User: The target is a DUF3783 domain-containing protein from Candidatus Epulonipiscium sp., possibly just one domain of it.

Target sequence: MTFQKVDPMNNRPSEDPKVLLIYGYTNGELDSLISFLNMHNHEYILVSSEQTGLTLEELITQKSVQQDPVPIPLQRTIVISGYSQQELHMFLQNLKTLNVHRPIMATVTPTSKKWAFGNLVKELMLEHAQMSKQHPSLKKNN

Starting nanobody: QVQLQESGGGLVQAGGSLRLSCAASGSVSPLSMMGWYRQAPGKQREFVAISQVGRTVYAGSVKGRFTISRDNAKNTVYLQMNSLEPEDTAVYYCNVFQRGKNYWGQGTQVTVSA

A model of the two together, with the target as the first chain:
């Protein structure tokens, strides 16, 4: 008996690889998140403080590039690459069951993939704190 | 256009205190992120503290010792640095982030002697 799985590639919003960029979780909270991601077969990249100067595209494609970091605080952040809307919805629903602090989140777009990771995190922090909506054409909440 | 000028750096013995100031001129939004960063010789510039509407955030290494405050009327951000340690020795830079852009000051030297 063969189980048919919906092909998530059919619903991807872009050509980008299917992967999660994870930043700002530490210690036991990070361990819990990683166990959850492994259990649900999500691919992920842990972004270090030394990598915040790399663009989303460079991180997603794992390019070996020398770039000074954009210094940022430890801010819980998940950047989502290559997920279909159905996959994103399921991920967000499953994530709600995990006892971790809520991240700020964004999806990769043709515009955002050119941003240095640290600058994107700063912009997301401003959006979270501000009433105004001066943000590049990033995907909204589903 | 934003221009930033830091002041208040200097030489201090371990355990001492300093207060840094950063005056911003030009068009600075009260909703911007203003903060402090530092760079020790031979190291990458690192985050120290930020102030934005409704929150302040500190690097773990300075939490409890440093306090950021912001005066929007004067477009000025301050960093009160207490219980200084030699590892706090660095050039301290003021930063404003707004509309996707970083604006940096020239930096002020802080040196903490044993």
């Amino acid at each position: 008996m063969t189980f048919q799985k919906v092909d998530p590639m059919n619903n991807r919003p872009s050509e980008d690889p299917k992967v999660l960029l994870i930043y700002g979780y530490t210690n036991g909270e990070l361990d819990s998140l990683i166990s959850f991601l492994n259990m649900h077969n999500h691919e992920y990249i842990l972004v270090s403080s030394e990598q915040t100067g790399l663009t989303l595209e460079e991180l997603i494609t794992q390019k070996s590039v020398q770039q000074d970091p954009v210094p940022i605080p430890l801010q819980r952040t998940i950047v989502i690459s290559g997920y279909s809307q159905q996959e994103l919805h399921m991920f967000l629903q499953n994530l709600k069951t995990l006892n971790v602090h809520r991240p700020i989140m964004a999806t990769v777009t043709p515009t955002s993939k050119k941003w240095a990771f640290g600058n994107l995190v700063k912009e997301l922090m401003l959006e979270h704190a501000q009433m105004s909506k001066q943000h590049p054409s990033l995907k909204k909440n589903n | 256009q934003v221009q930033l000028q830091e002041s208040g750096g200097g030489l201090v013995q371990a355990g001492g205190s300093l207060r840094l100031s950063c005056a911003a001129s030009g068009s600075v939004s009260p909703l911007s992120m203003m903060g402090w960063y530092r760079q020790a010789p031979g190291k990458q510039r690192e985050f120290v503290a930020i102030s934005q509407v409704g929150r302040t955030v500190y690097a773990g290494s300075v939490k409890g010792r440093f306090t950021i405050s912001r005066d929007n009327a004067k477009n000025t951000v301050y960093l009160q640095m207490n219980s200084l340690e030699p590892e706090d020795t660095a050039v301290y830079y003021c930063n404003v982030f707004q509309r996707g852009k970083n604006y940096w000051g020239q930096g002020t030297q802080v040196t903490v002697s044993a």

Where is the site?

Advisor: It spans a helical stretch of the target from Asn119 to Lys133, plus loop residues including Pro69, Pro71, Ile72, Pro73, Gln75 and Trp115. Numbering is sequential along each chain and follows no antibody scheme. All structures and outcomes here are computed, not measured, and may be mistaken.

User: The binder's Met33, in CDR1, rests against target Lys122, Met125 and Leu126. Does M33F compromise recognition?

Advisor: Yes, predicted recognition suffers. The variant has no reliable pose, so a poor fit of the rigid ring against the helix is only a guess.

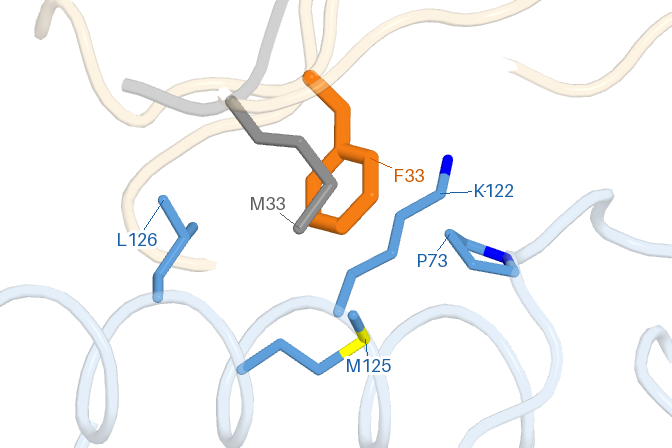
M33F near target Lys122, Met125 and Leu126, with the old side chain gray, the new one orange and target residues blue. In every panel, a dashed line is a polar contact in that particular model; some don't hold up in repeat predictions, and the text doesn't count them.

User: Binder Ser32 grazes target Leu126, and binder Ile50 grazes target Pro73 and Met125. Does S32W+I50F do anything to binding at all?

Advisor: Yes, it is predicted to weaken it. The new contacts are uncertain, though either aromatic ring might need more room than is available.

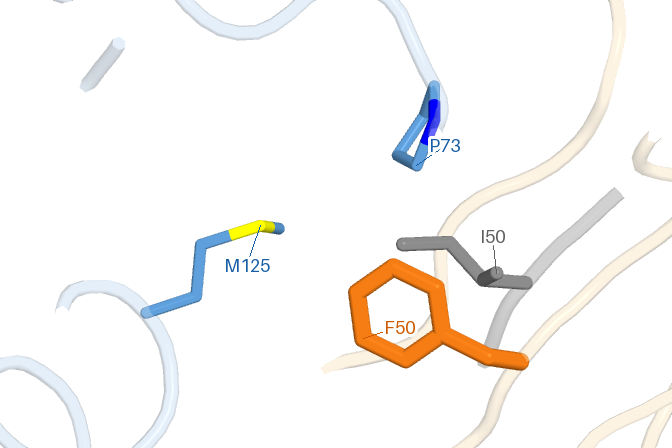
I50F beside target Pro73 and Met125.

User: Judge I50V+R55K, which shortens that same Ile50 and replaces binder Arg55, a hydrogen-bond partner of target Gln75. Does binding drop?

Advisor: Yes, computed binding drops, and no dependable pose emerges. Lysine may not reproduce arginine's bond, but the two edits cannot be separated.

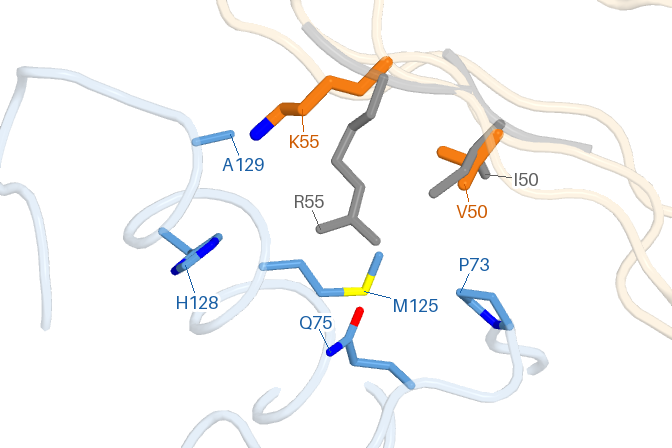
I50V+R55K laid onto the earlier pose, near target Pro73, Gln75 and Met125.

User: Binder Leu31 lies against target Gln130, and binder Met33 against the same helix. What does L31R+M33Y do to complex formation?

Advisor: Complex formation is predicted to be disfavoured, with the binder's placement unresolved. A ring at position 33 may again be the trouble, although the arginine could also contribute.

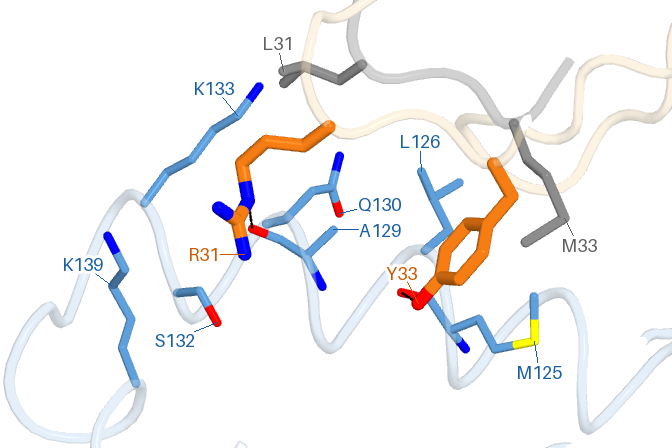
L31R+M33Y with target Met125, Leu126, Ala129 and Gln130.

User: L31I+V53L changes that leucine again, along with binder Val53, which just reaches target Ala129. Does it improve complementarity?

Advisor: No, modelled binding worsens. Both edits are conservative, and there are no trustworthy contacts to explain the loss.

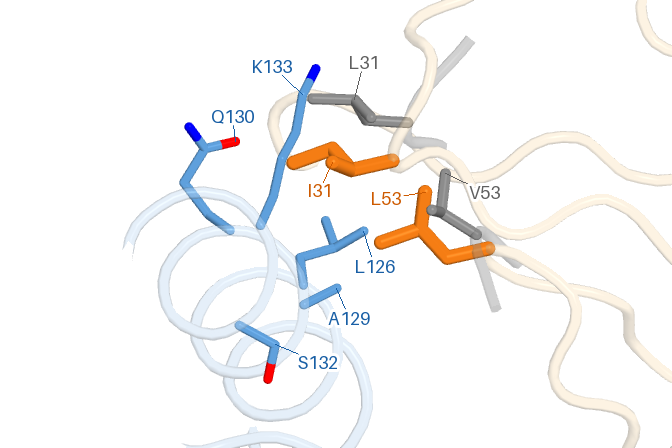
L31I+V53L near target Leu126, Ala129 and Gln130.

User: In the binder's CDR3, Asn95 brushes target Lys122, while Gly100 skims target Trp115 and Glu123. Predict the consequence of N95Q+G100V for engagement.

Advisor: Weaker engagement is expected. The pose is uncertain, and added bulk at either position could be responsible.

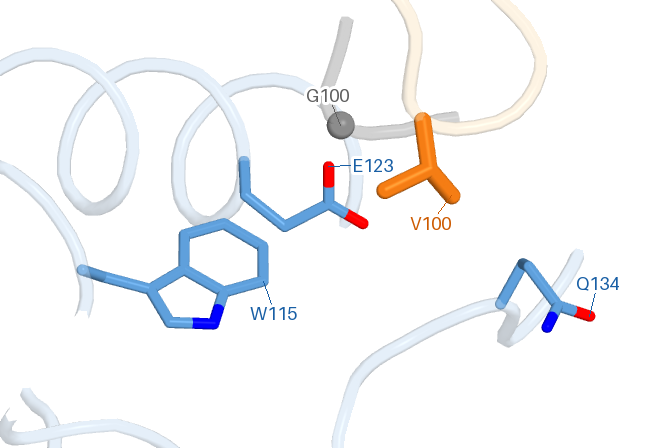
G100V laid onto the earlier pose, near target Trp115 and Glu123.

User: Does N95Q alone, at that light contact with target Lys122, compromise recognition?

Advisor: Yes, recognition is predicted to be compromised, so the starting nanobody remains the working design. No firm pose shows why, but there may be little room for even one extra methylene.

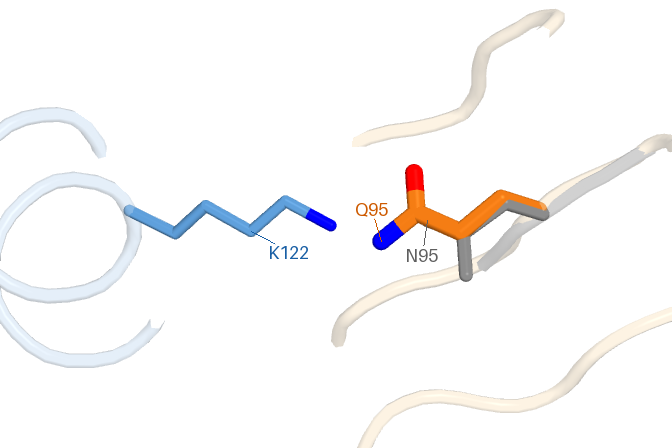
N95Q laid onto the earlier pose, beside target Lys122.

User: Binder Leu31 leans on target Gln130, and binder Val53 hardly meets target Ala129. Does L31V+V53P do anything to binding?

Advisor: Yes, it greatly strengthens predicted binding, and both edits enter the working design. Val31 only grazes target Leu126 and Gln130, and Pro53 only grazes target Ala129, so the contacts do not explain the gain. Proline may stiffen CDR2, or valine may fit more easily, but neither edit is isolated.

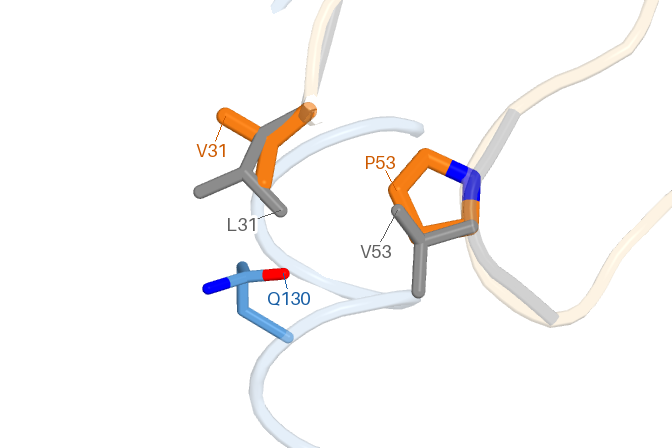
L31V+V53P with target Gln130, the old binder laid onto the new pose.

User: Binder Ser32 lightly touches target Leu126, while binder Phe97 lies across target Asn119, Lys122, Glu123 and Leu126. Judge S32Q+F97D: does binding drop?

Advisor: Yes, it drops sharply in the prediction, leaving no credible pose. Aspartate removes a broad packing surface and might repel target Glu123, though the glutamine's share is unknown.

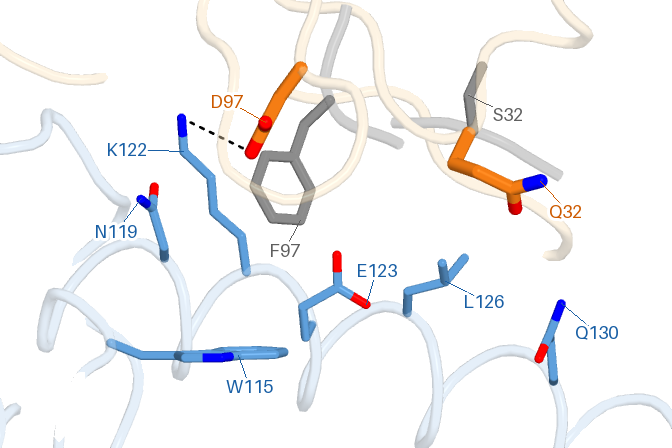
S32Q+F97D with target Asn119, Lys122, Glu123 and Leu126.

User: The binder's Gln52, in CDR2, hydrogen-bonds to the backbone of target Met125 and presses against that residue and Leu126. Predict the outcome of Q52L on complex formation.

Advisor: Complex formation is predicted to be favoured, and Q52L joins the working design. Leu52 settles against target Leu126 and Ala129, and binder Val31 now packs against target Gln130. Binder Met33 loses its packing with target Met125, and binder Arg55 its bond to target Gln75. Covering a nonpolar patch with leucine plausibly outweighs these losses, since exposed hydrogen bonds must compete with water.

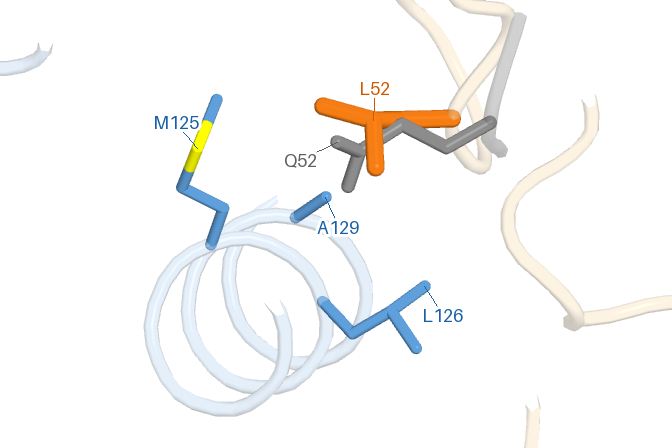
Q52L beside target Met125, Leu126 and Ala129.

User: Binder Val57 skims target Pro73 and Met125, and binder Asn102 hydrogen-bonds to target Asn119 and Lys122. Does V57S+N102G improve complementarity?

Advisor: No, predicted binding is far worse. Ser57 still skims target Pro73, but Gly102 makes no lasting contact, and binder Val31 loses its packing. Binder Met33 and Arg55 regain their earlier contacts, and the backbone of binder Gly100 bonds to target Glu123. These gains may not make up for the asparagine's bonds, although the serine could matter too.

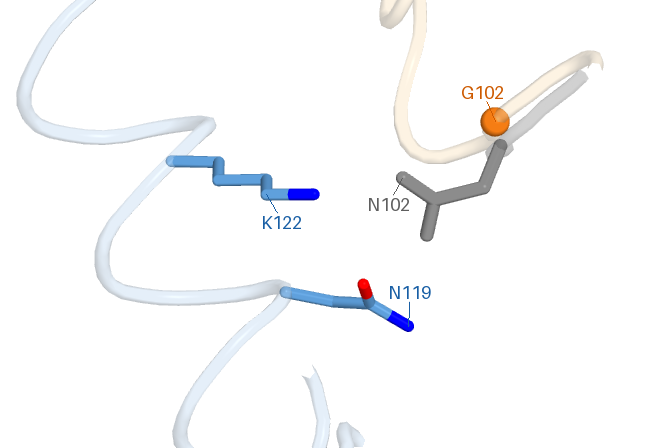
N102G beside target Asn119 and Lys122.

User: Binder Phe97 now covers target Asn119, Lys122 and Glu123. What does F97T mean for engagement?

Advisor: Much weaker engagement is predicted. Thr97 packs only against target Lys122, to which it also hydrogen-bonds. This single edit suggests that the ring's broad coverage of the helix is worth more than a new polar bond.

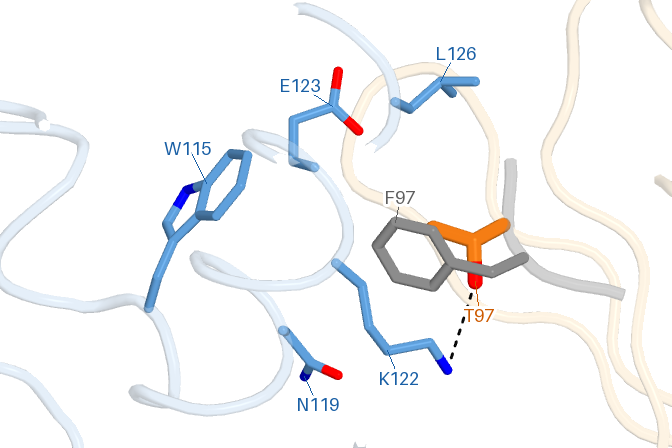
F97T with target Asn119, Lys122 and Glu123.

User: Binder Gly54 scarcely reaches target Lys133, and binder Asn102 bonds to target Asn119 and Lys122. Does G54L+N102G compromise recognition?

Advisor: Yes, severely, according to the prediction. Leu54 rests on target Lys133, and binder Pro53 takes over from Leu52 against target Ala129. The backbone of binder Gly100 again bonds to target Glu123, while Gly102 has no steady partner. Both variants containing N102G fare far worse, which points to the lost asparagine bonds without isolating them.

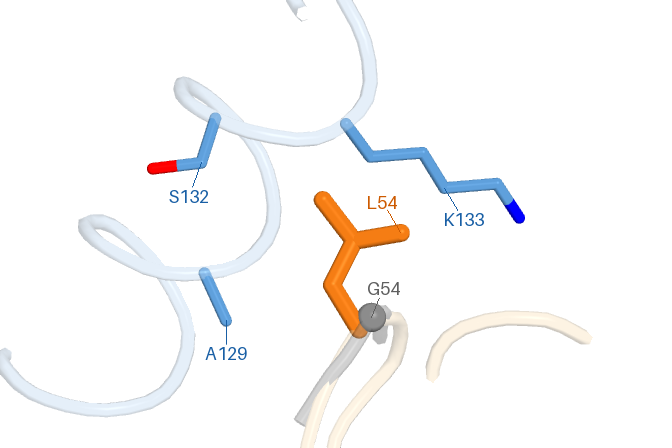
G54L near target Ala129, Ser132 and Lys133.

User: Binder Val31 sits against target Gln130 and bonds to it through its own backbone, while binder Gly100 brushes target Trp115, Asn119 and Glu123. Does V31I+G100P affect binding at all?

Advisor: Yes, modelled binding weakens. Ile31 keeps the packing but loses the bond, and binder Tyr37 loses its hydrogen bond to target Lys122. New packing appears: Pro100 on target Trp115, binder Arg99 on target Trp115 and Glu123, and binder Val57 on target Pro73. Either edit may shift the binder enough to trade well-placed bonds for less useful contact.

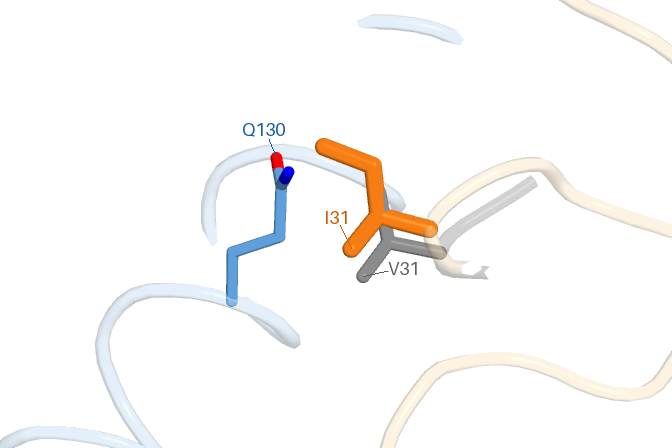
V31I beside target Gln130.

User: Binder Ser32 and Arg55 are in only faint contact with target Leu126 and Gln75, respectively. Judge S32A+R55P: does binding drop?

Advisor: No, predicted binding holds about steady, and the working design stays as it is. Ala32 still grazes target Leu126, Pro55 grazes target Ala129, and binder Val31 loses its packing against target Gln130. Both edited positions seem peripheral in this design.

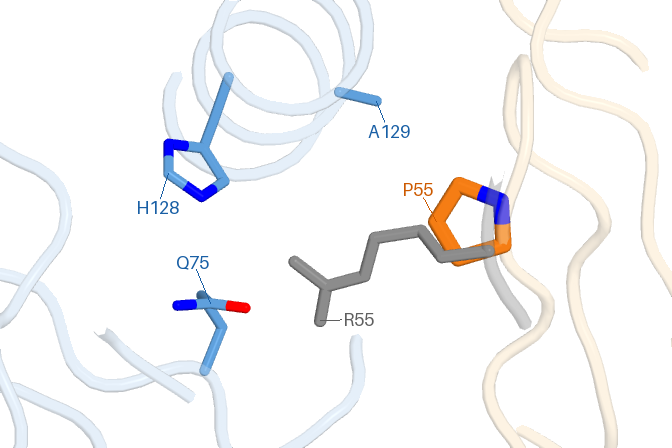
R55P near target Gln75, His128 and Ala129.

User: N102Y replaces the binder asparagine that bonds to target Asn119 and Lys122. Does it improve complementarity?

Advisor: No, computed binding worsens greatly, and the variant cannot be placed with confidence. Tyrosine is probably too large to reproduce the compact amide's bonding geometry.

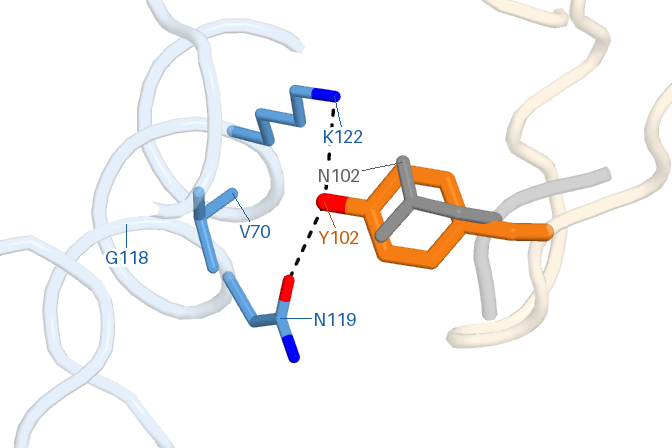
N102Y with target Val70, Gly118, Asn119 and Lys122.

User: Which design comes out best overall?

Advisor: The one carrying L31V+Q52L+V53P, which has a confidently modelled interface and is predicted to bind far better than the start.

Its sequence: QVQLQESGGGLVQAGGSLRLSCAASGSVSPVSMMGWYRQAPGKQREFVAISLPGRTVYAGSVKGRFTISRDNAKNTVYLQMNSLEPEDTAVYYCNVFQRGKNYWGQGTQVTVSA

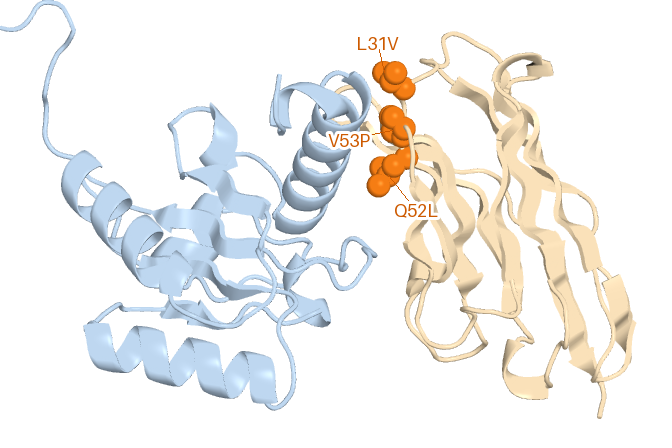
The whole final complex, with the target pale blue, the binder pale orange and side chains that differ from the start as orange spheres.

User: What does this target want from a binder?

Advisor: In CDR3, the predictions favour a broad ring, Phe97, across target Asn119, Lys122 and Glu123, and a compact amide, Asn102, bonding to target Asn119 and Lys122. Further along the helix they favour modest nonpolar binder side chains: Leu52 on target Leu126 and Ala129, Pro53 on target Leu126, and Val31 on target Gln130, the last two supported only as a pair.

The binder's framework also contributes, though no variant tests it. Tyr37, Gln44, Arg45, Phe47 and Trp104 cover the target's proline-rich loop from Pro69 to Pro73, with Tyr37 also bonding to target Lys122.

The predictions argue against a ring in place of binder Met33, which rests on target Lys122, against lengthening binder Asn95, and against giving up Phe97 or Asn102. Variants that gain contacts elsewhere while losing a hydrogen bond to target Lys122 still fare worse, so the predictions favour preserving those bonds.